Mutational analysis of a nanobody designed against a DUF5622 domain-containing protein

The chosen site on the DUF5622 domain-containing protein from Thermoprotei posed a mixed chemical problem: nonpolar side chains on its strands, helices and loops lay among charged ones, which are costly to remove from water without a partner. All structures and binding outcomes here were computed, not measured.

Target sequence: MGLKHGKFIYVERADGFYVKVRLLKVRFGKKGKSSGDFNNPQNYVVLPFKTRKPPASAVVVKGQDLPDEVRRLVDAV

Starting nanobody: QVQLVESGGGLVQPGGSLRLSCAASGSILSIYHTGWYRQAPGEQRESVASMLTDGDTYYADSVKGRFTISRDNAKNTVALQMNSLKPEDTAVYYCHALSKDPYNAAGYWGQGTQVTVSS

Folding the sequences together gives this model.
């Protein structure tokens, strides 16, 4: 089940795009990881959606803060 | 391996409409998220509209209210209805499929279909 209500992050890629990712049972706060099992790839839904201009209020993270499996999906967007 | 084939591109005047279709080689819509991307000359490929396997949709701000992504699970197709077209919508449009399973990361692209909006 996990968290269902629109919690998203944007993952910064080296090519200048940001990939939108839906969070389930994890949260990122002002200083990065805030709560949840961040090493479980099933807590992330990588959207096939990228932008050069994430929302100004967006939480942006780097791929190295994510499980390798999730990062590989982010790179496939 | 997943094959994706786009169709429906063409030349249209500003204010016109086009409907793009993407045919998939198999029953993939329950295991792959899908989307439409576009690439204008000299630019990188960027997202237009996306649909998750659960049916949730996402749109680029520049197309919201004008474009609608849809799917037909029985026919294994994804469509993009494009209304109120503008010259800045001119691009090659690509269909994309992304695995929903992080343990089997895979992404597939079609060959693209040209959309030209010009008077």
């Amino acid at each position: 089940m996990g968290l269902k209500h629109g919690k998203f992050i944007y993952v910064e890629r080296a090519d200048g795009f940001y990939v939108k990712v839906r969070l389930l049972k994890v949260r990122f706060g002002k200083k990065g990881k805030s709560s949840g099992d961040f090493n479980n790839p099933q807590n992330y839904v990588v959207l096939p959606f990228k932008t050069r201009k994430p929302p100004a209020s967006a939480v942006v993270v780097k791929g190295q803060d994510l499980p390798d499996e999730v990062r590989r999906l982010v790179d496939a967007v | 391996q997943v094959q994706l084939v786009e169709s429906g591109g063409g030349l249209v005047q500003p204010g016109g409409s086009l409907r793009l279709s993407c045919a998939a080689s198999g029953s993939i819509l329950s295991i792959y998220h899908t989307g439409w991307y576009r690439q204008a000359p000299g630019e990188q490929r960027e997202s237009v509209a996306s649909m998750l396997t659960d049916g949730d949709t996402y749109y680029a701000d520049s197309v919201k209210g004008r474009f609608t992504i849809s799917r037909d699970n029985a026919k294994n197709t994804v469509a993009l209805q494009m209304n109120s077209l503008k010259p800045e919508d001119t691009a090659v449009y690509y269909c994309h499929a992304l695995s929903k399973d992080p343990y089997n990361a895979a992404g597939y692209w079609g060959q693209g279909t040209q959309v030209t909006v010009s008077s």

Numbering is sequential along each chain and follows no antibody scheme. Residues belong to the nanobody unless introduced by "target". Each step mutated the running best, and its mutations were carried forward only where stated.

In step 1, the L52D/L98R variant was predicted to associate far less readily than the starting design. L52 in CDR2 had rested on target L47, and L98 in CDR3 on target V46, P48, L73, A76 and V77. No reliable complex emerged, plausibly because charges had been placed against nonpolar surface.

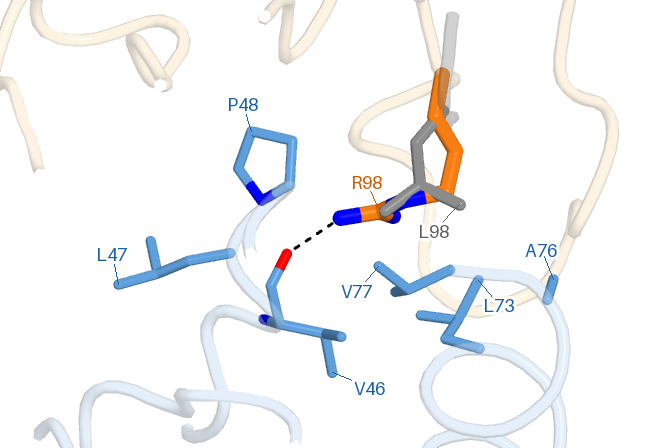
L98R beside target V46, P48, L73 and V77, with the old side chain gray, the new one orange and target residues blue. Here and below, any dashes link polar atoms that lie close in one sampled model; the text counts only contacts that most of the models share.

Step 2, S50E/L98M, gave a far worse predicted binder, with no dependable binding geometry. S50 in CDR2 had contacted target P48 and F49 and hydrogen-bonded to the target P48 backbone. Glutamate may have been too large and charged there, although a contribution from the more flexible methionine could not be excluded.

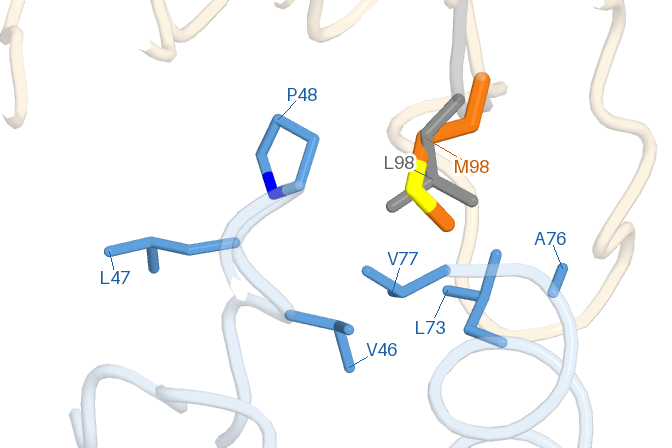
L98M, overlaid on the earlier pose, near target V46, P48 and L73.

In step 3, the P102Y variant bound less strongly in the model than the running best. Tyrosine at this CDR3 position met the same target residues as proline: P41, E69 and L73. Elsewhere, Y58 lost target K20 and F49, and L98 lost target V46, suggesting that the larger ring shifted the nanobody.

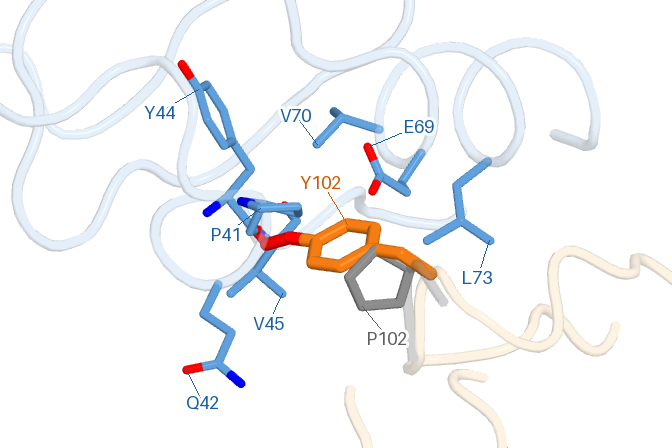
P102Y near target P41, E69 and L73.

In step 4, Y58R was predicted to bind more strongly and became the running best. The CDR2 tyrosine had contacted target F8, K20, L47 and F49 and hydrogen-bonded to target R22. Arginine kept only the packing against target F49 and sat near the like charge of target K20. Framework Q44 gained a hydrogen bond to the target D15 backbone, but S50 lost its hydrogen bond and D54 its salt bridge to target R22. These contacts did not readily explain the gain.

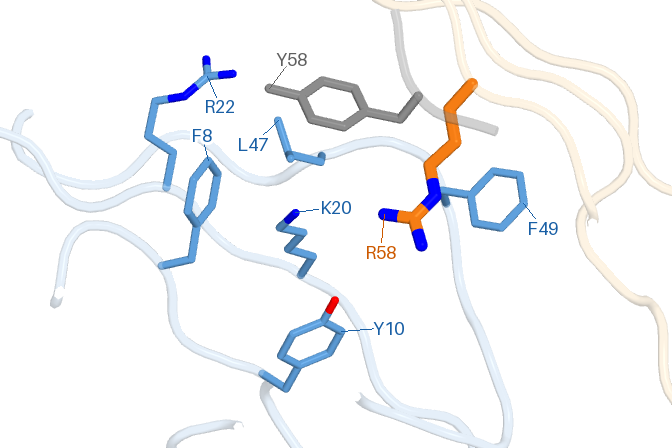
Y58R near target F8, K20, R22 and F49.

What D56E/R58F produced in step 5 was essentially unaltered predicted binding. In CDR2, D56 had been left without a steady partner, whereas the longer E56 formed a salt bridge with target R22, and F58 lay against target F8, K20 and L47. Losses of the Q44 bond to target D15 and the L52 contact with target P48 may have offset these gains.

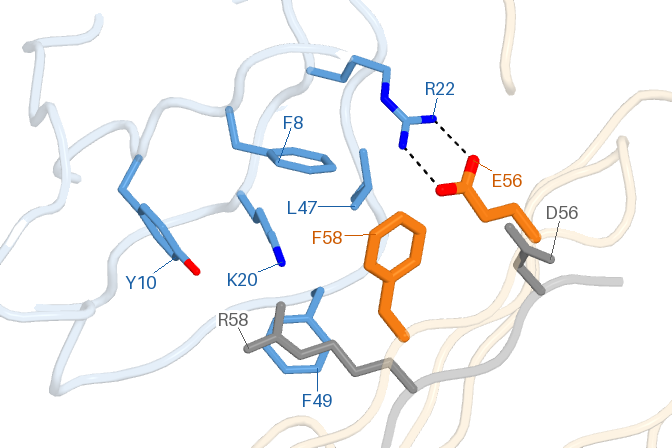
D56E/R58F near target F8, K20, R22 and L47.

In step 6, the L52S/R58F variant was expected to associate far less readily than the running best and could not be placed reliably. L52 had covered target L47 and P48. Since F58 had been tolerated alongside E56, the likelier cause was shortening L52 in this background, the absence of E56, or both.

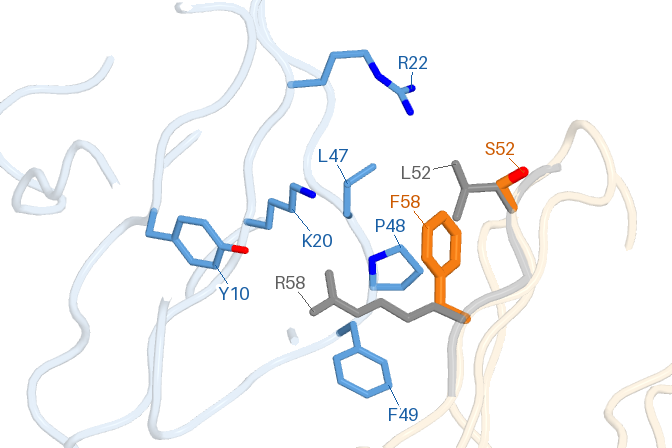
L52S/R58F, overlaid on the earlier pose, near target K20, L47, P48 and F49.

Step 7, H33N, yielded a far worse binder by prediction. H33 in CDR1 had leaned on target P48, and the variant had no credible docked arrangement. The smaller amide probably could not replace the packing of one ring against another.

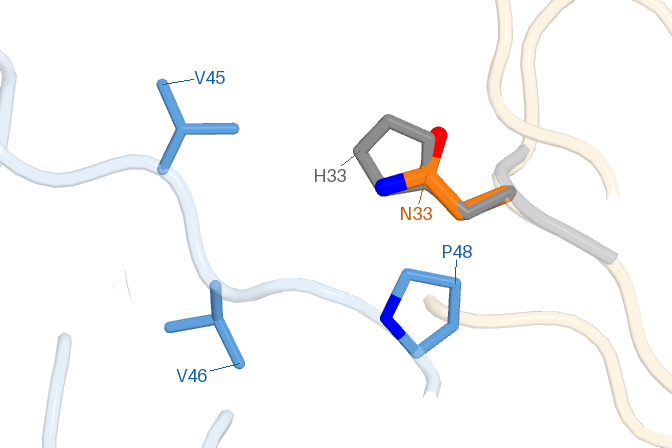
H33N, overlaid on the earlier pose, near target V45, V46 and P48.

In step 8, R58H/L98I/P102M was computed to bind far less strongly than the running best. The original residues had contacted, respectively, target F49, the nonpolar patch around target L73, and target P41, Q42, E69 and L73. With no trustworthy complex, the loss could not be assigned to one mutation.

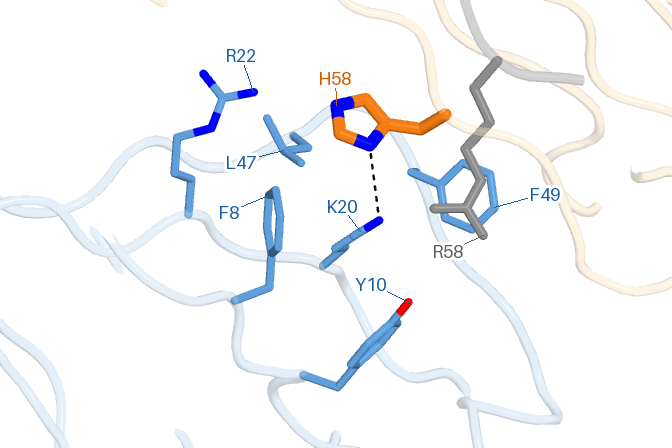
R58H near target K20, R22 and F49.

In step 9, S50A/D56E/R58F was predicted to bind more strongly, and all three mutations were kept. E56 paired with target R22, and F58 covered target F8, K20, L47 and F49. A50 contacted target P48 and F49, where serine had by then reached only the proline. Only S50A distinguished this variant from the neutral one in step 5, suggesting that a small nonpolar group suited this spot better than a hydroxyl.

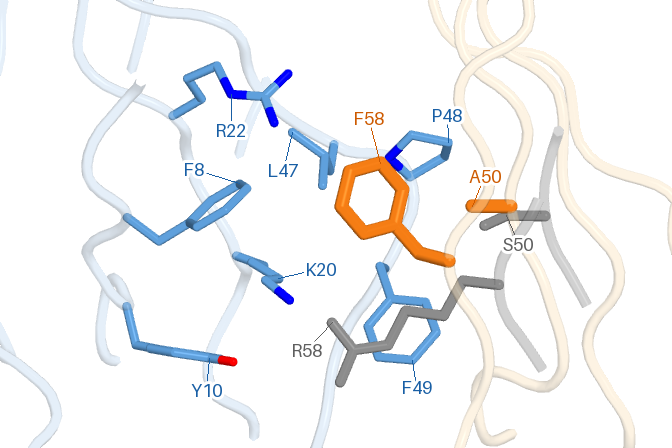
S50A and R58F near target F8, L47, P48 and F49.

Step 10, A50I/G107D, produced much weaker predicted binding and no well-defined complex. A50 had fitted against target P48 and F49, while G107 in CDR3 had grazed target A76. Isoleucine may have overfilled the first site, or aspartate may have brought charge too near the second.

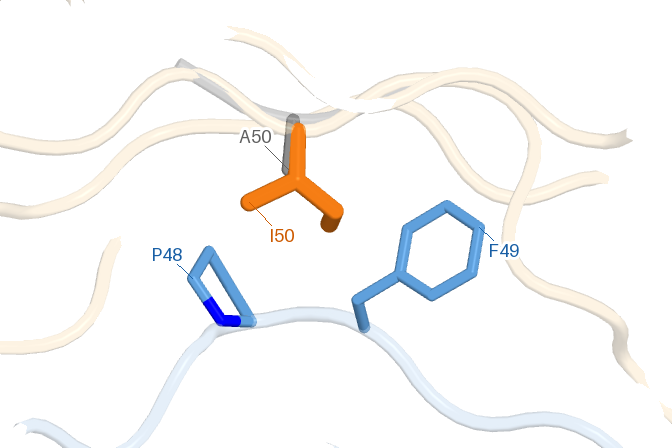
A50I, overlaid on the earlier pose, near target P48 and F49.

In step 11, the Y59E/P102F/G107V variant associated far less readily in the model. E59 in CDR2, like the tyrosine, only skimmed target F49. F102 added target V70, and V107 settled against target A76. However, H96 in CDR3 lost its hydrogen bond to the target A76 backbone and L98 lost target V46 and A76, so added bulk may have displaced the loop.

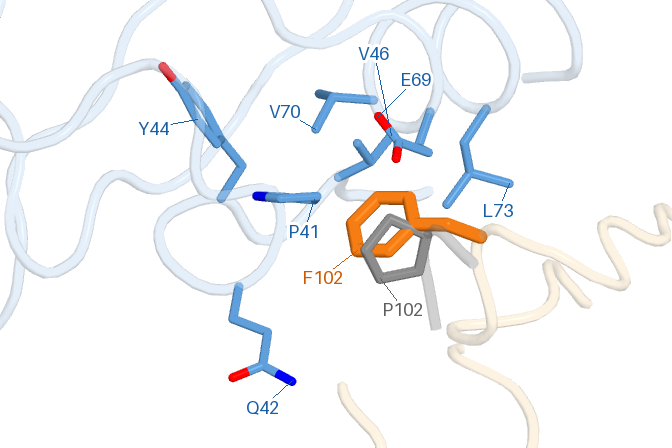
P102F near target P41, E69, V70 and L73.

Step 12, H33Y, gave a far worse predicted binder. Tyrosine kept the contact with target P48, and neighboring Y32 gained hydrogen bonds to the backbone of target Y44 and V46. Framework Y37 and S47, however, lost theirs to the backbone of target P48 and K50. The larger ring may have tilted the framework away.

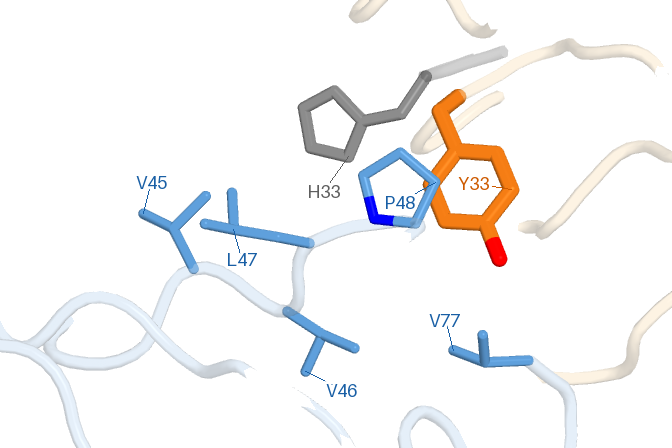
H33Y near target V45, V46 and P48.

In step 13, the S99V variant was computed to bind far less strongly than the running best. Both side chains at this CDR3 position merely brushed target L73, but P102 lost its packing there. That small change hardly explained the drop; the branched valine may have disturbed the loop's shape.

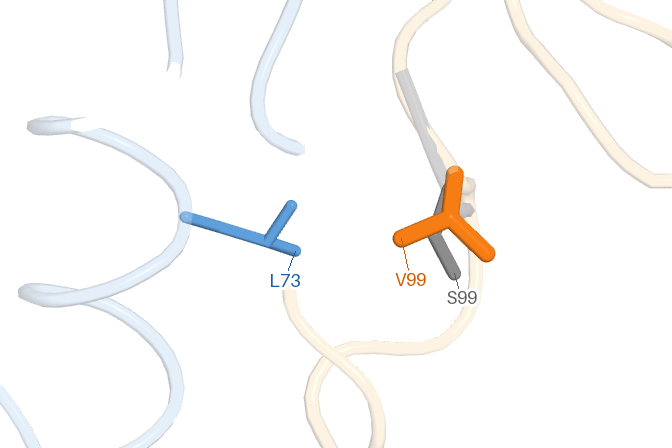
S99V near target L73.

In step 14, D54S/E56Q was expected to bind less strongly. Neither residue at position 54 had a steady partner, while Q56 replaced the salt bridge to target R22 with a hydrogen bond. Removing negative charge near this arginine was a plausible cause, although Y103 in CDR3 also lost target Q42.

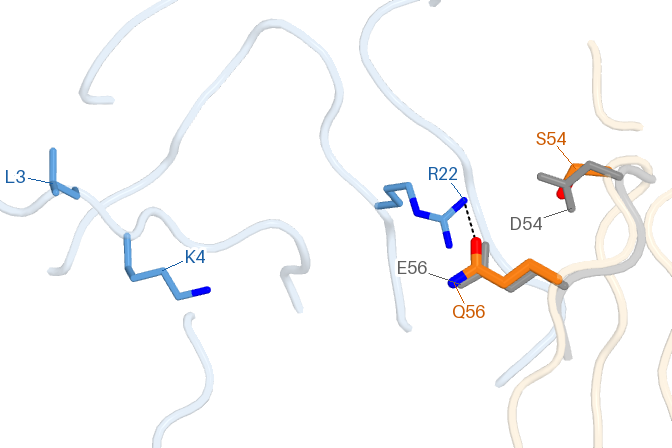
D54S/E56Q near target L3, K4 and R22.

What L52S/G107S produced in step 15 was tighter predicted binding, and both mutations were carried forward. S52 gave up most of the leucine's contact with target L47, and S107, like glycine, scarcely reached target A76. S47 gained packing against target K50, while H96 lost its hydrogen bond and L98 lost target A76 and V77. The contacts left the gain unexplained, but the contrast with step 6 suggested that the effect of L52S depended on the surrounding sequence.

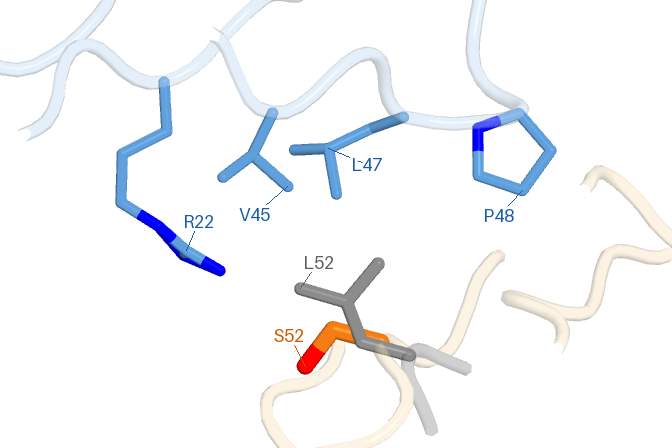
L52S near target R22, L47 and P48.

In step 16, the Y59M/P102I variant was predicted to associate less readily than the running best. Position 59 stayed at the fringe of target F49. I102 kept the proline's contacts with target P41 and E69 and added target V70 and L73. Proline's restraint of the backbone may have been worth more than the extra packing.

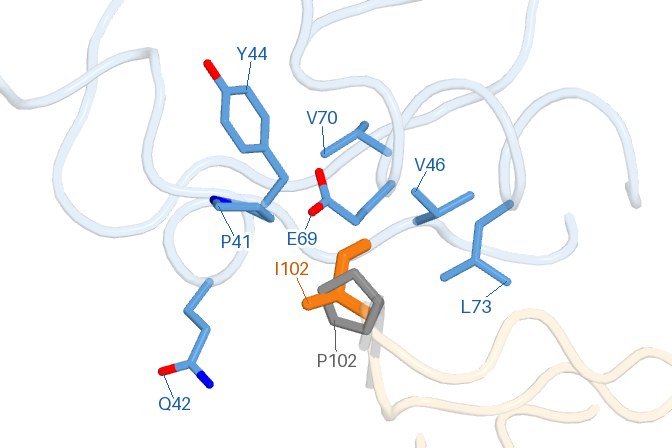
P102I near target P41, E69, V70 and L73.

Step 17, S52L/D101S/Y103S, made a far worse binder in the model. L52 regained target L47, and position 101 in CDR3 remained peripheral. Y103 had lain across target P41, Q42 and E69, whereas S103 held none of them. Loss of that ring was the most evident explanation, though it was not tested alone.

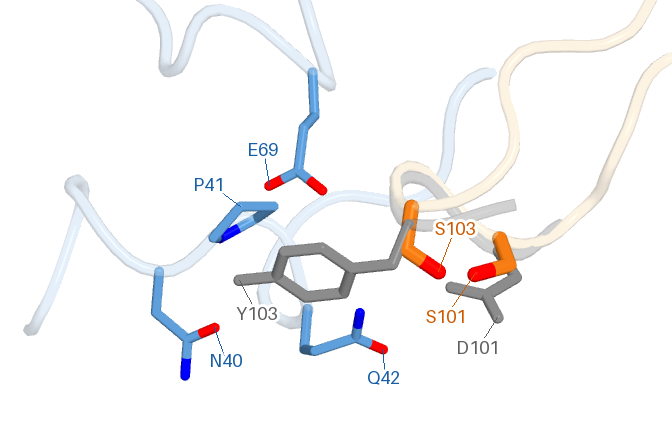
D101S and Y103S near target P41, Q42 and E69.

In step 18, G35V/A105K was computed to bind far less strongly than the running best, with no reliable placement. G35 in CDR1 had lain just within reach of target P48, and A105 in CDR3 had rested on target L73. Either larger side chain could have crowded the interface.

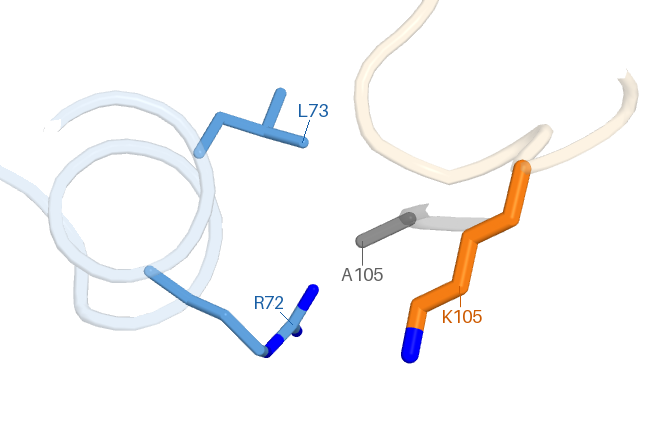
A105K near target R72 and L73.

In step 19, S52N/E56N/Y103F was predicted to bind much less strongly. N52 only grazed target R22 and L47, N56 lost the salt bridge to target R22, and F103 kept target P41 and E69 but not Q42. The result resembled step 14 in implicating the charge at position 56, without isolating it.

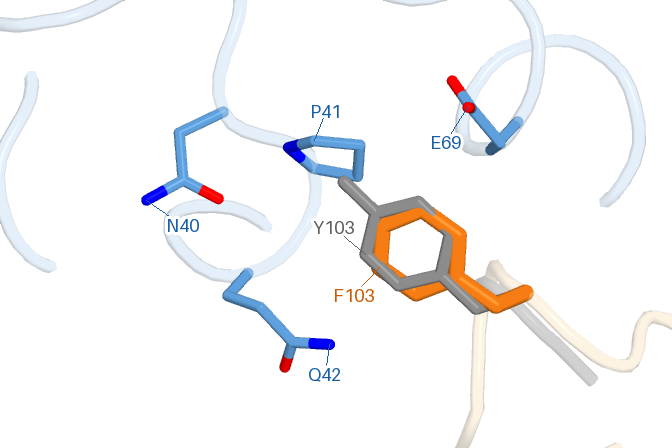
Y103F near target P41, Q42 and E69.

The best design overall came from step 15. It carried S50A/L52S/D56E/Y58F/G107S, had a confidently modeled interface, and was predicted to bind far better than the start.

Final nanobody: QVQLVESGGGLVQPGGSLRLSCAASGSILSIYHTGWYRQAPGEQRESVAAMSTDGETFYADSVKGRFTISRDNAKNTVALQMNSLKPEDTAVYYCHALSKDPYNAASYWGQGTQVTVSS

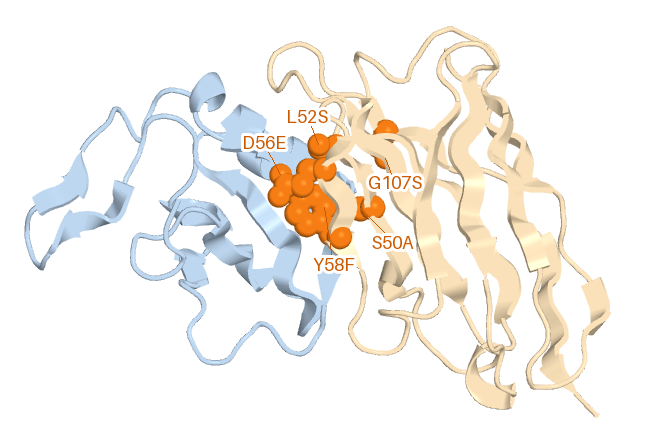
The final complex, with the target pale blue, the nanobody pale orange and side chains that differ from the start as orange spheres.

Overall, the predictions favored a close fit around target L47, P48 and F49: histidine at 33, a small nonpolar alanine at 50 and, in that setting, phenylalanine at 58, with Y37 and S47 hydrogen-bonding to the target backbone. They favored an acidic residue at 56 long enough to reach target R22, leucine at 98 against target V46, P48 and L73, and proline at 102 with tyrosine at 103 over target P41 and E69. Serines at 52 and 107 helped as a pair. The predictions disfavored replacing H33, S99 or P102 with the residues tried and, on the weaker evidence of combined mutations, placing charge against the nonpolar patches or adding bulk at 35, 50, 105 or 107. Additional contacts alone were no guide to better predicted binding.